User: Which surface of the target, a GPW/gp25 family protein from Chromobacteriaceae, does this 66-residue minibinder cover?

Target: MSDYIGLNPHTGHAVSDGEHIRQCIDRILTTPLGSRVERRRVGSLLPDLIDQPLNGKIRMQAMAASVMALAEQEPRIELTRVMLEVGAGERAGALAISVHGRRRGSGQPLEHIVALRS

Starting binder: MDEKFLRSFKPLLKNPGKPEKVAFFEISKYNVGLIFTLKDGTMEALVMKRKDVPQSVIEEGERNNQ

Reply: It covers a largely nonpolar helical face, including target Met60, Met63, Ala64, Val67 and Met68, and the neighboring strand from Leu79 to Met83, which pairs with the binder's third strand. All structures and binding effects here are computed predictions, not experimental findings.

User: The start is our working design. Does methionine 43 to glutamine make a better binder?

Reply: No, it is predicted to be poorer. Binder Met43 rests against target Gly56, Arg59, Met60 and Met63. The variant has no reliable pose, but a polar amide probably suits this patch less than a greasy thioether.

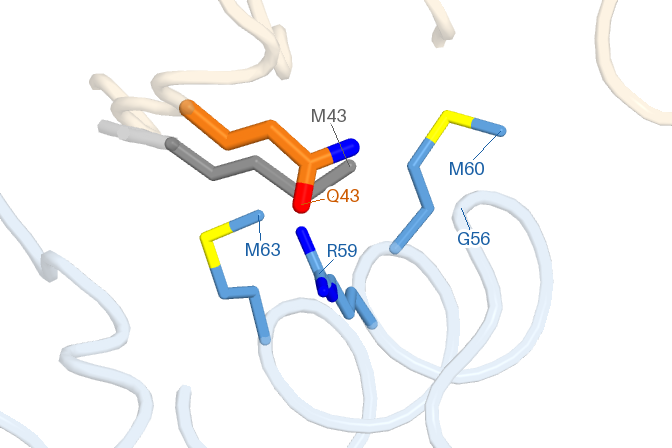
Methionine 43 to glutamine, with the old side chain gray, the new one orange, and target Gly56, Arg59, Met60 and Met63 blue. Throughout, dashed lines are the polar contacts of just the one model drawn; the text goes by what most predictions agree on, which may be fewer bonds.

User: Does phenylalanine 25 to tryptophan weaken or strengthen the grip?

Reply: It greatly weakens the predicted grip. Phe25, on the binder's first strand, covers target Ala64, Val67 and Met68. Tryptophan's placement is uncertain; its larger ring may not fit.

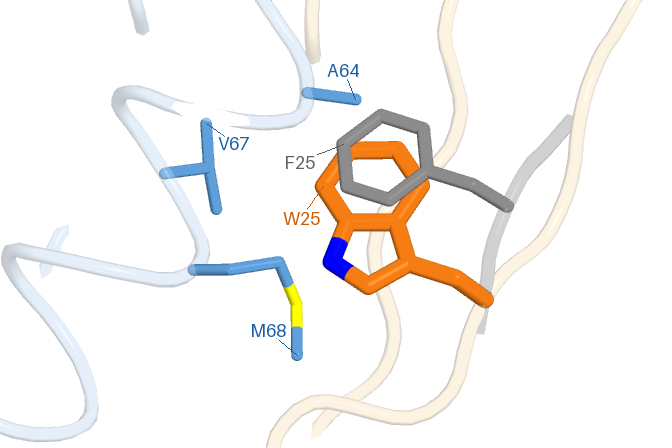
Phenylalanine 25 to tryptophan, with target Ala64, Val67 and Met68.

User: True or false: isoleucine 27 to histidine would favor binding.

Reply: False; it is expected to disfavor binding. Ile27, in a binder loop, touches target Val67 and Met68. The new contacts are unresolved, though polar histidine seems a poor partner for those nonpolar residues.

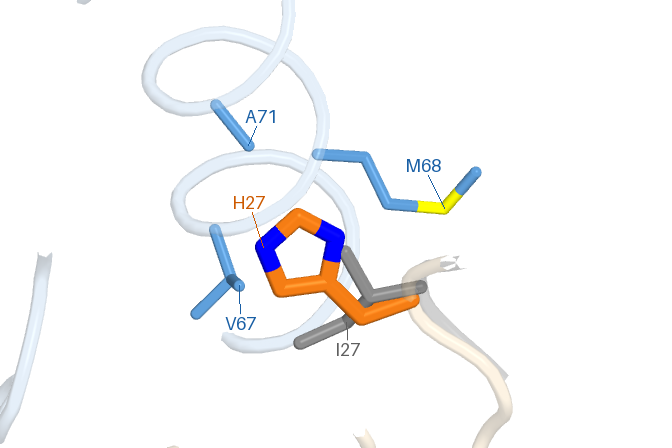
Isoleucine 27 to histidine, with target Val67, Met68 and Ala71.

User: I'm thinking about alanine 45 to valine. Worth it?

Reply: Not for binding; little change is expected. Valine keeps the backbone hydrogen bond with target Val82 but packs against Met63 instead of Val82. Meanwhile binder Ala23 loses target Met60, and binder Ile35 loses target Met63, so the changes may cancel. Alanine stays.

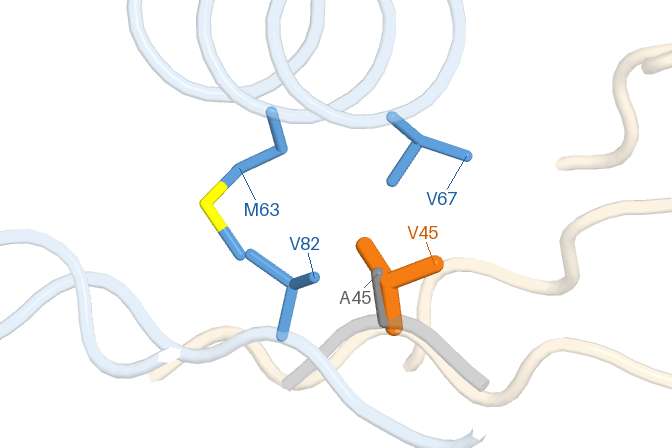
Alanine 45 to valine, with target Met63, Val67 and Val82.

User: True or false: with leucine 13 to tyrosine and alanine 23 to methionine, the binder no longer binds as well.

Reply: True, it is predicted to bind less well. Binder Leu13 only grazes target Arg81, while binder Ala23 meets target Met60. With paired substitutions and no dependable pose, the cause remains open.

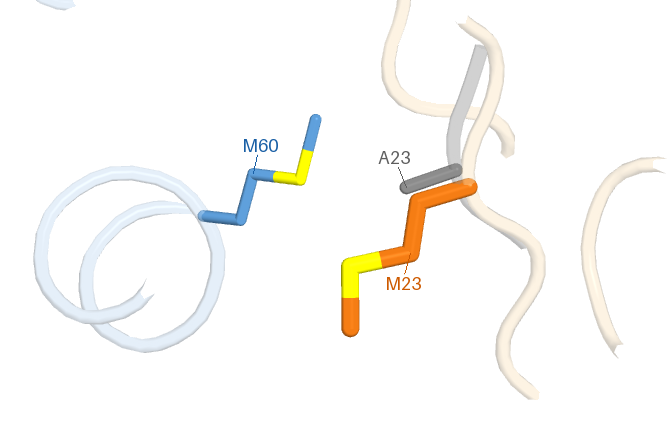
Alanine 23 to methionine, with target Met60.

User: Consider glutamate 44 to aspartate. Does it raise, lower or preserve binding?

Reply: It lowers predicted binding. Both side chains touch target Met83 from the binder's third strand, and the shorter aspartate adds a salt bridge with target Arg81. These contacts don't explain the decline.

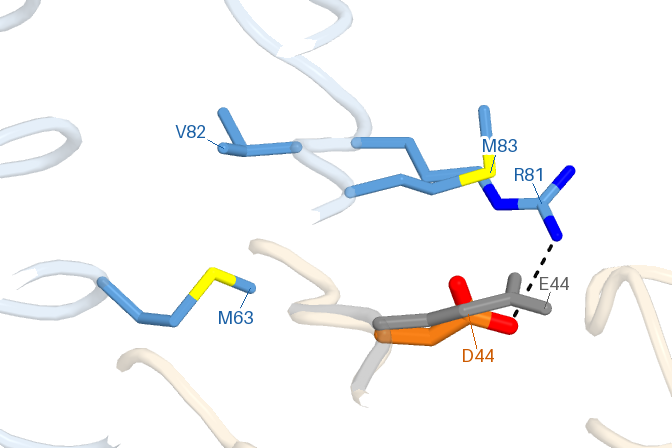
Glutamate 44 to aspartate, with target Met63, Arg81, Val82 and Met83.

User: Is the version with phenylalanine 9 to isoleucine and alanine 23 to tyrosine a better binder?

Reply: Yes, it is predicted to be better, and it becomes the working design. Position 9, in the binder's first helix, has no lasting target contact either way. Binder Tyr23 meets target Met60 as alanine does, perhaps covering more of it, but this trial cannot separate the substitutions.

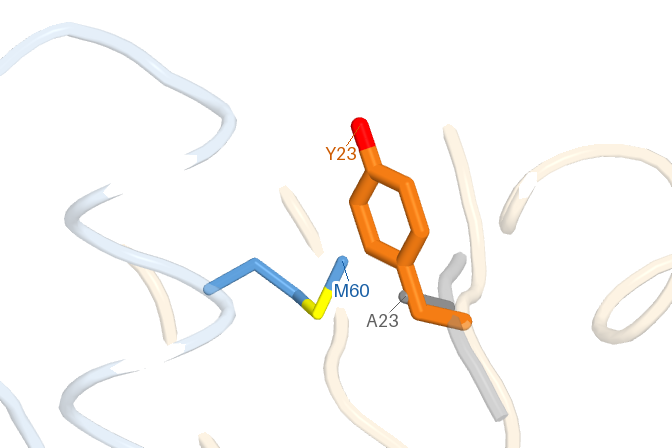
Alanine 23 to tyrosine, with target Met60.

User: Do tyrosine 23 to aspartate and alanine 45 to glycine weaken or strengthen the grip?

Reply: They weaken the modelled grip. Binder Asp23 still touches target Met60, placing a charge against a nonpolar side chain. Binder Gly45 keeps the backbone bond to target Val82 but loses the packing. Either could hurt, although binder Glu44 gains packing and a salt bridge with target Arg81.

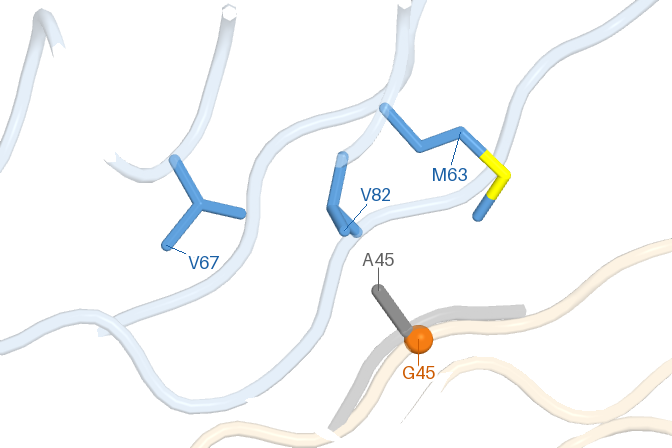
Alanine 45 to glycine, with target Met63, Val67 and Val82.

User: True or false: isoleucine 27 to valine with glutamate 62 to lysine would favor binding.

Reply: True, by prediction, and both join the working design. Binder Val27 keeps target Val67 and releases Met68, while position 62, in the binder's second helix, makes no steady contact before or after. Binder Ala45 now reaches target Met63, and binder Val47 reaches target Val67. The sheet may settle closer, though neither substitution alone can be credited.

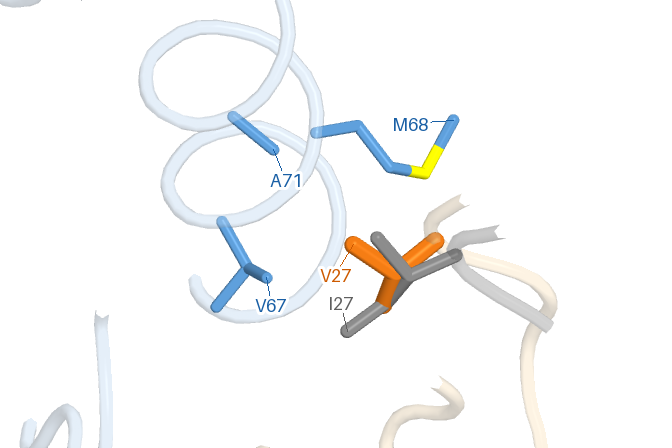
Isoleucine 27 to valine, with target Val67, Met68 and Ala71.

User: What about tyrosine 23 to phenylalanine with lysine 49 to glutamate? Worth it?

Reply: Not for binding; it is expected to stay about level, so neither is kept. Either ring lies on target Met60, suggesting the hydroxyl is dispensable. Binder position 49 loses a faint contact with target Glu78, and binder Ala45 loses target Met63.

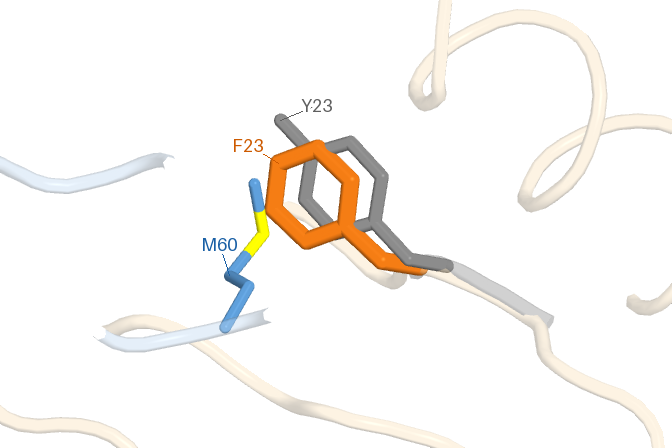
Tyrosine 23 to phenylalanine, with target Met60.

User: True or false: with glutamate 44 to glutamine and alanine 45 to glutamate, the binder no longer binds as well.

Reply: True, predicted binding is far weaker. Binder Glu44 lies against target Met83, and binder Ala45 against target Met63 and Val82. The variant cannot be placed reliably. Burying a charge at 45 is a plausible cause, but it isn't isolated.

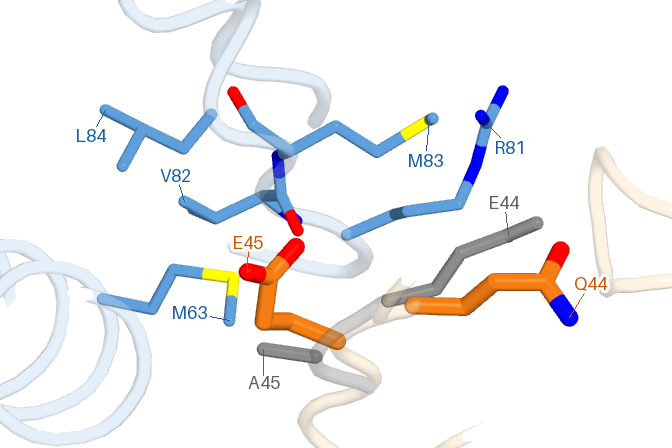
Glutamate 44 to glutamine and alanine 45 to glutamate, laid onto the earlier design's pose, with target Met63 and Arg81 through Leu84.

User: Consider lysine 14 to aspartate. Does it raise, lower or preserve binding?

Reply: It lowers computed binding. Lys14, in a binder loop, leans on target Met83, whereas aspartate makes no stable contact, probably because it lacks lysine's long hydrocarbon stem.

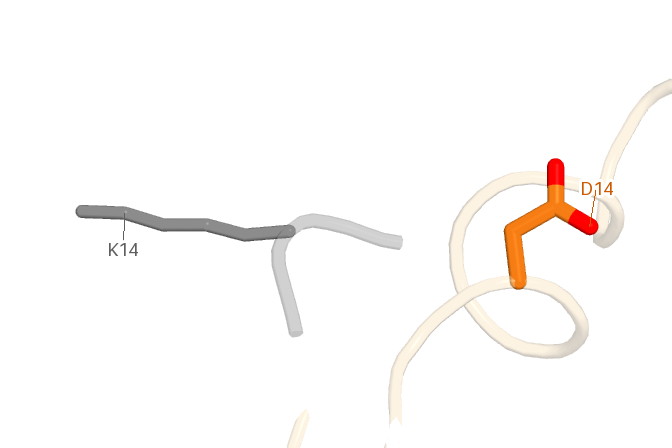
Lysine 14 to aspartate, with the old binder laid onto the new pose and no target residue close enough to draw.

User: Do isoleucine 35 to tryptophan and leucine 46 to serine make a better binder?

Reply: No, a far poorer one is predicted. Ile35, on the binder's second strand, contacts target Met60 and Met63, and binder Leu46 rests on target Arg81. No trustworthy pose emerges; tryptophan may crowd the helix, serine may sacrifice packing, or both.

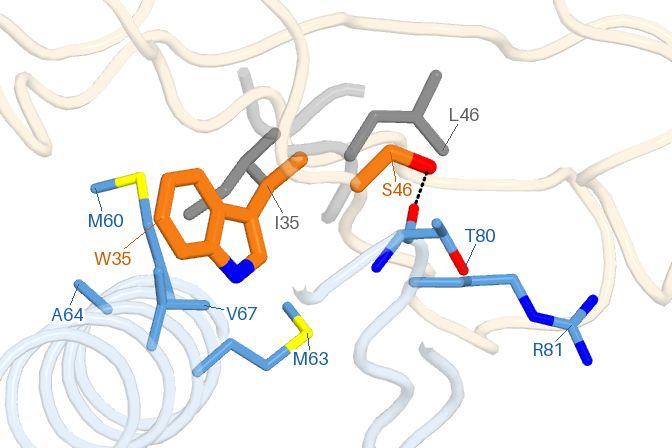
Isoleucine 35 to tryptophan and leucine 46 to serine, with target residues including Met60, Met63 and Arg81.

User: Do leucine 12 to asparagine and glutamate 26 to phenylalanine weaken or strengthen the grip?

Reply: They weaken it in the prediction. Binder Asn12 forms a backbone hydrogen bond to target Arg81, which leucine only brushes, and binder position 26 skims target Met68 either way. Binder Ala45 loses target Met63, but that also happens in a neutral trial, so the cause is unclear.

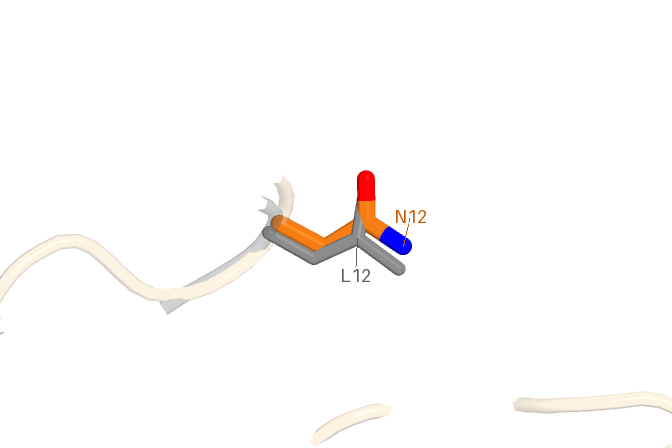
Leucine 12 to asparagine, with no target residue close enough to draw.

User: True or false: lysine 14 to tyrosine with asparagine 15 to leucine would favor binding.

Reply: False; the pair is predicted to disfavor it. Binder Tyr14 keeps target Met83 and adds Arg81, while position 15 loses its slight touch on Met83. Binder Gly41 and Met43 gain backbone hydrogen bonds to target Arg59 and Leu84 respectively, and binder Glu44 meets Arg81. However, binder Ala45 and Val47 lose target Met63 and Val67, which may outweigh those additions.

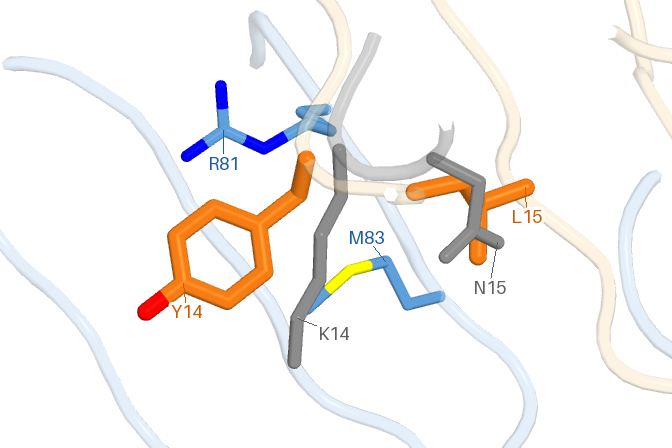
Lysine 14 to tyrosine and asparagine 15 to leucine, with target Arg81 and Met83.

User: I'm thinking about valine 47 to arginine. Worth it?

Reply: Probably not; binding is predicted to fall sharply. Binder Val47 nestles among target Val67, Leu79 and Thr80 and pairs backbones with Thr80. Arginine's position is uncertain, but a long, charged side chain probably fits badly there.

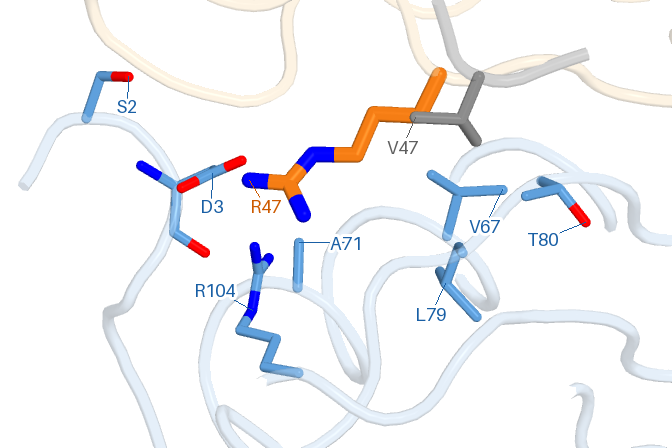
Valine 47 to arginine, with target residues including Val67, Ala71, Leu79 and Thr80.

User: True or false: with leucine 38 to phenylalanine, the binder no longer binds as well.

Reply: False; it is predicted to bind better, and Phe38 enters the working design. Neither residue at this second-strand position steadily touches the target, so the effect may be indirect. Binder Gly41 gains a backbone hydrogen bond to target Arg59, and binder Glu44 a salt bridge with target Arg81. Each also appears in a poorer variant, so they may not explain the gain.

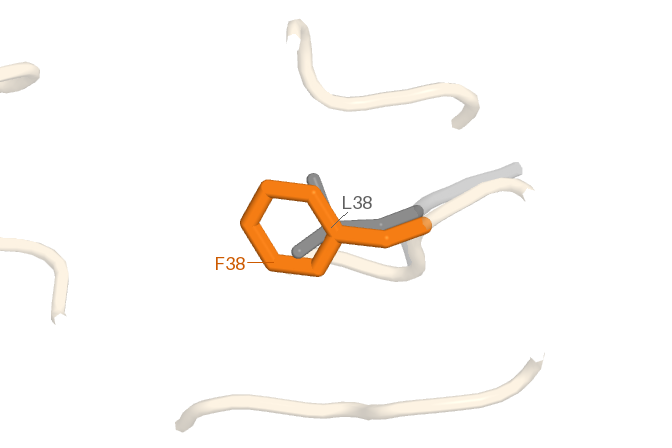
Leucine 38 to phenylalanine, with no target residue close enough to draw.

User: Consider valine 47 to glutamate. Does it raise, lower or preserve binding?

Reply: It lowers predicted binding greatly. Valine's fit against target Val67, Leu79 and Thr80 gives way to an uncertain pose. Both charges fare badly here, suggesting a need for a compact nonpolar side chain.

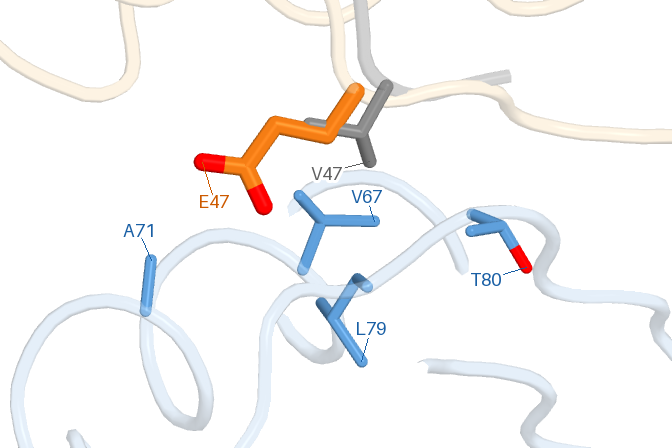
Valine 47 to glutamate, with target Val67, Ala71, Leu79 and Thr80.

User: Which design ranks best overall?

Reply: The one carrying Ile9, Tyr23, Val27, Phe38 and Lys62. It is predicted to bind far better than the start, with a confidently modelled interface.

Final binder: MDEKFLRSIKPLLKNPGKPEKVYFFEVSKYNVGLIFTFKDGTMEALVMKRKDVPQSVIEEGKRNNQ

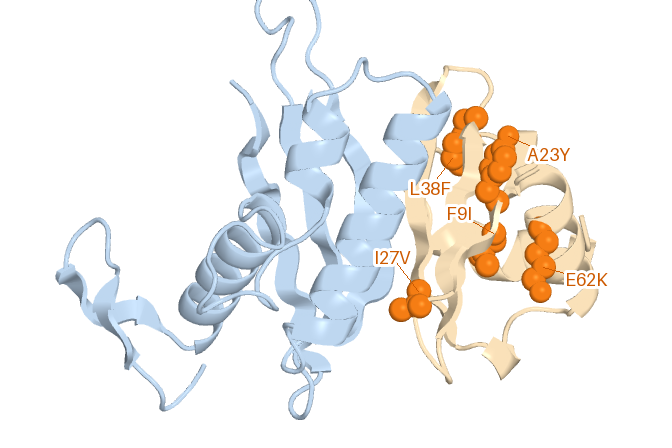
The final complex, with the target pale blue, the binder pale orange, and side chains that differ from the start as orange spheres.

User: What does this target want from a binder?

Reply: The predictions favor nonpolar cover for its helix and backbone pairing with its strand. On the binder, that means methionine at 43, phenylalanine at 25, isoleucine at 35, a small branched residue at 27 and probably an aromatic ring at 23. Binder positions 45 and 47 pair with target Val82 and Thr80, favoring alanine or valine at 45 and valine at 47. Beside target Met83, the longer binder Lys14 and Glu44 are preferred to aspartate, and phenylalanine is favored at 38 without steady contact.

The predictions disfavor charge at 47, polar replacements at 27 and 43, and tryptophan at 25. Charge at 23 or 45 and tryptophan at 35 also look risky, though that evidence comes only from paired substitutions.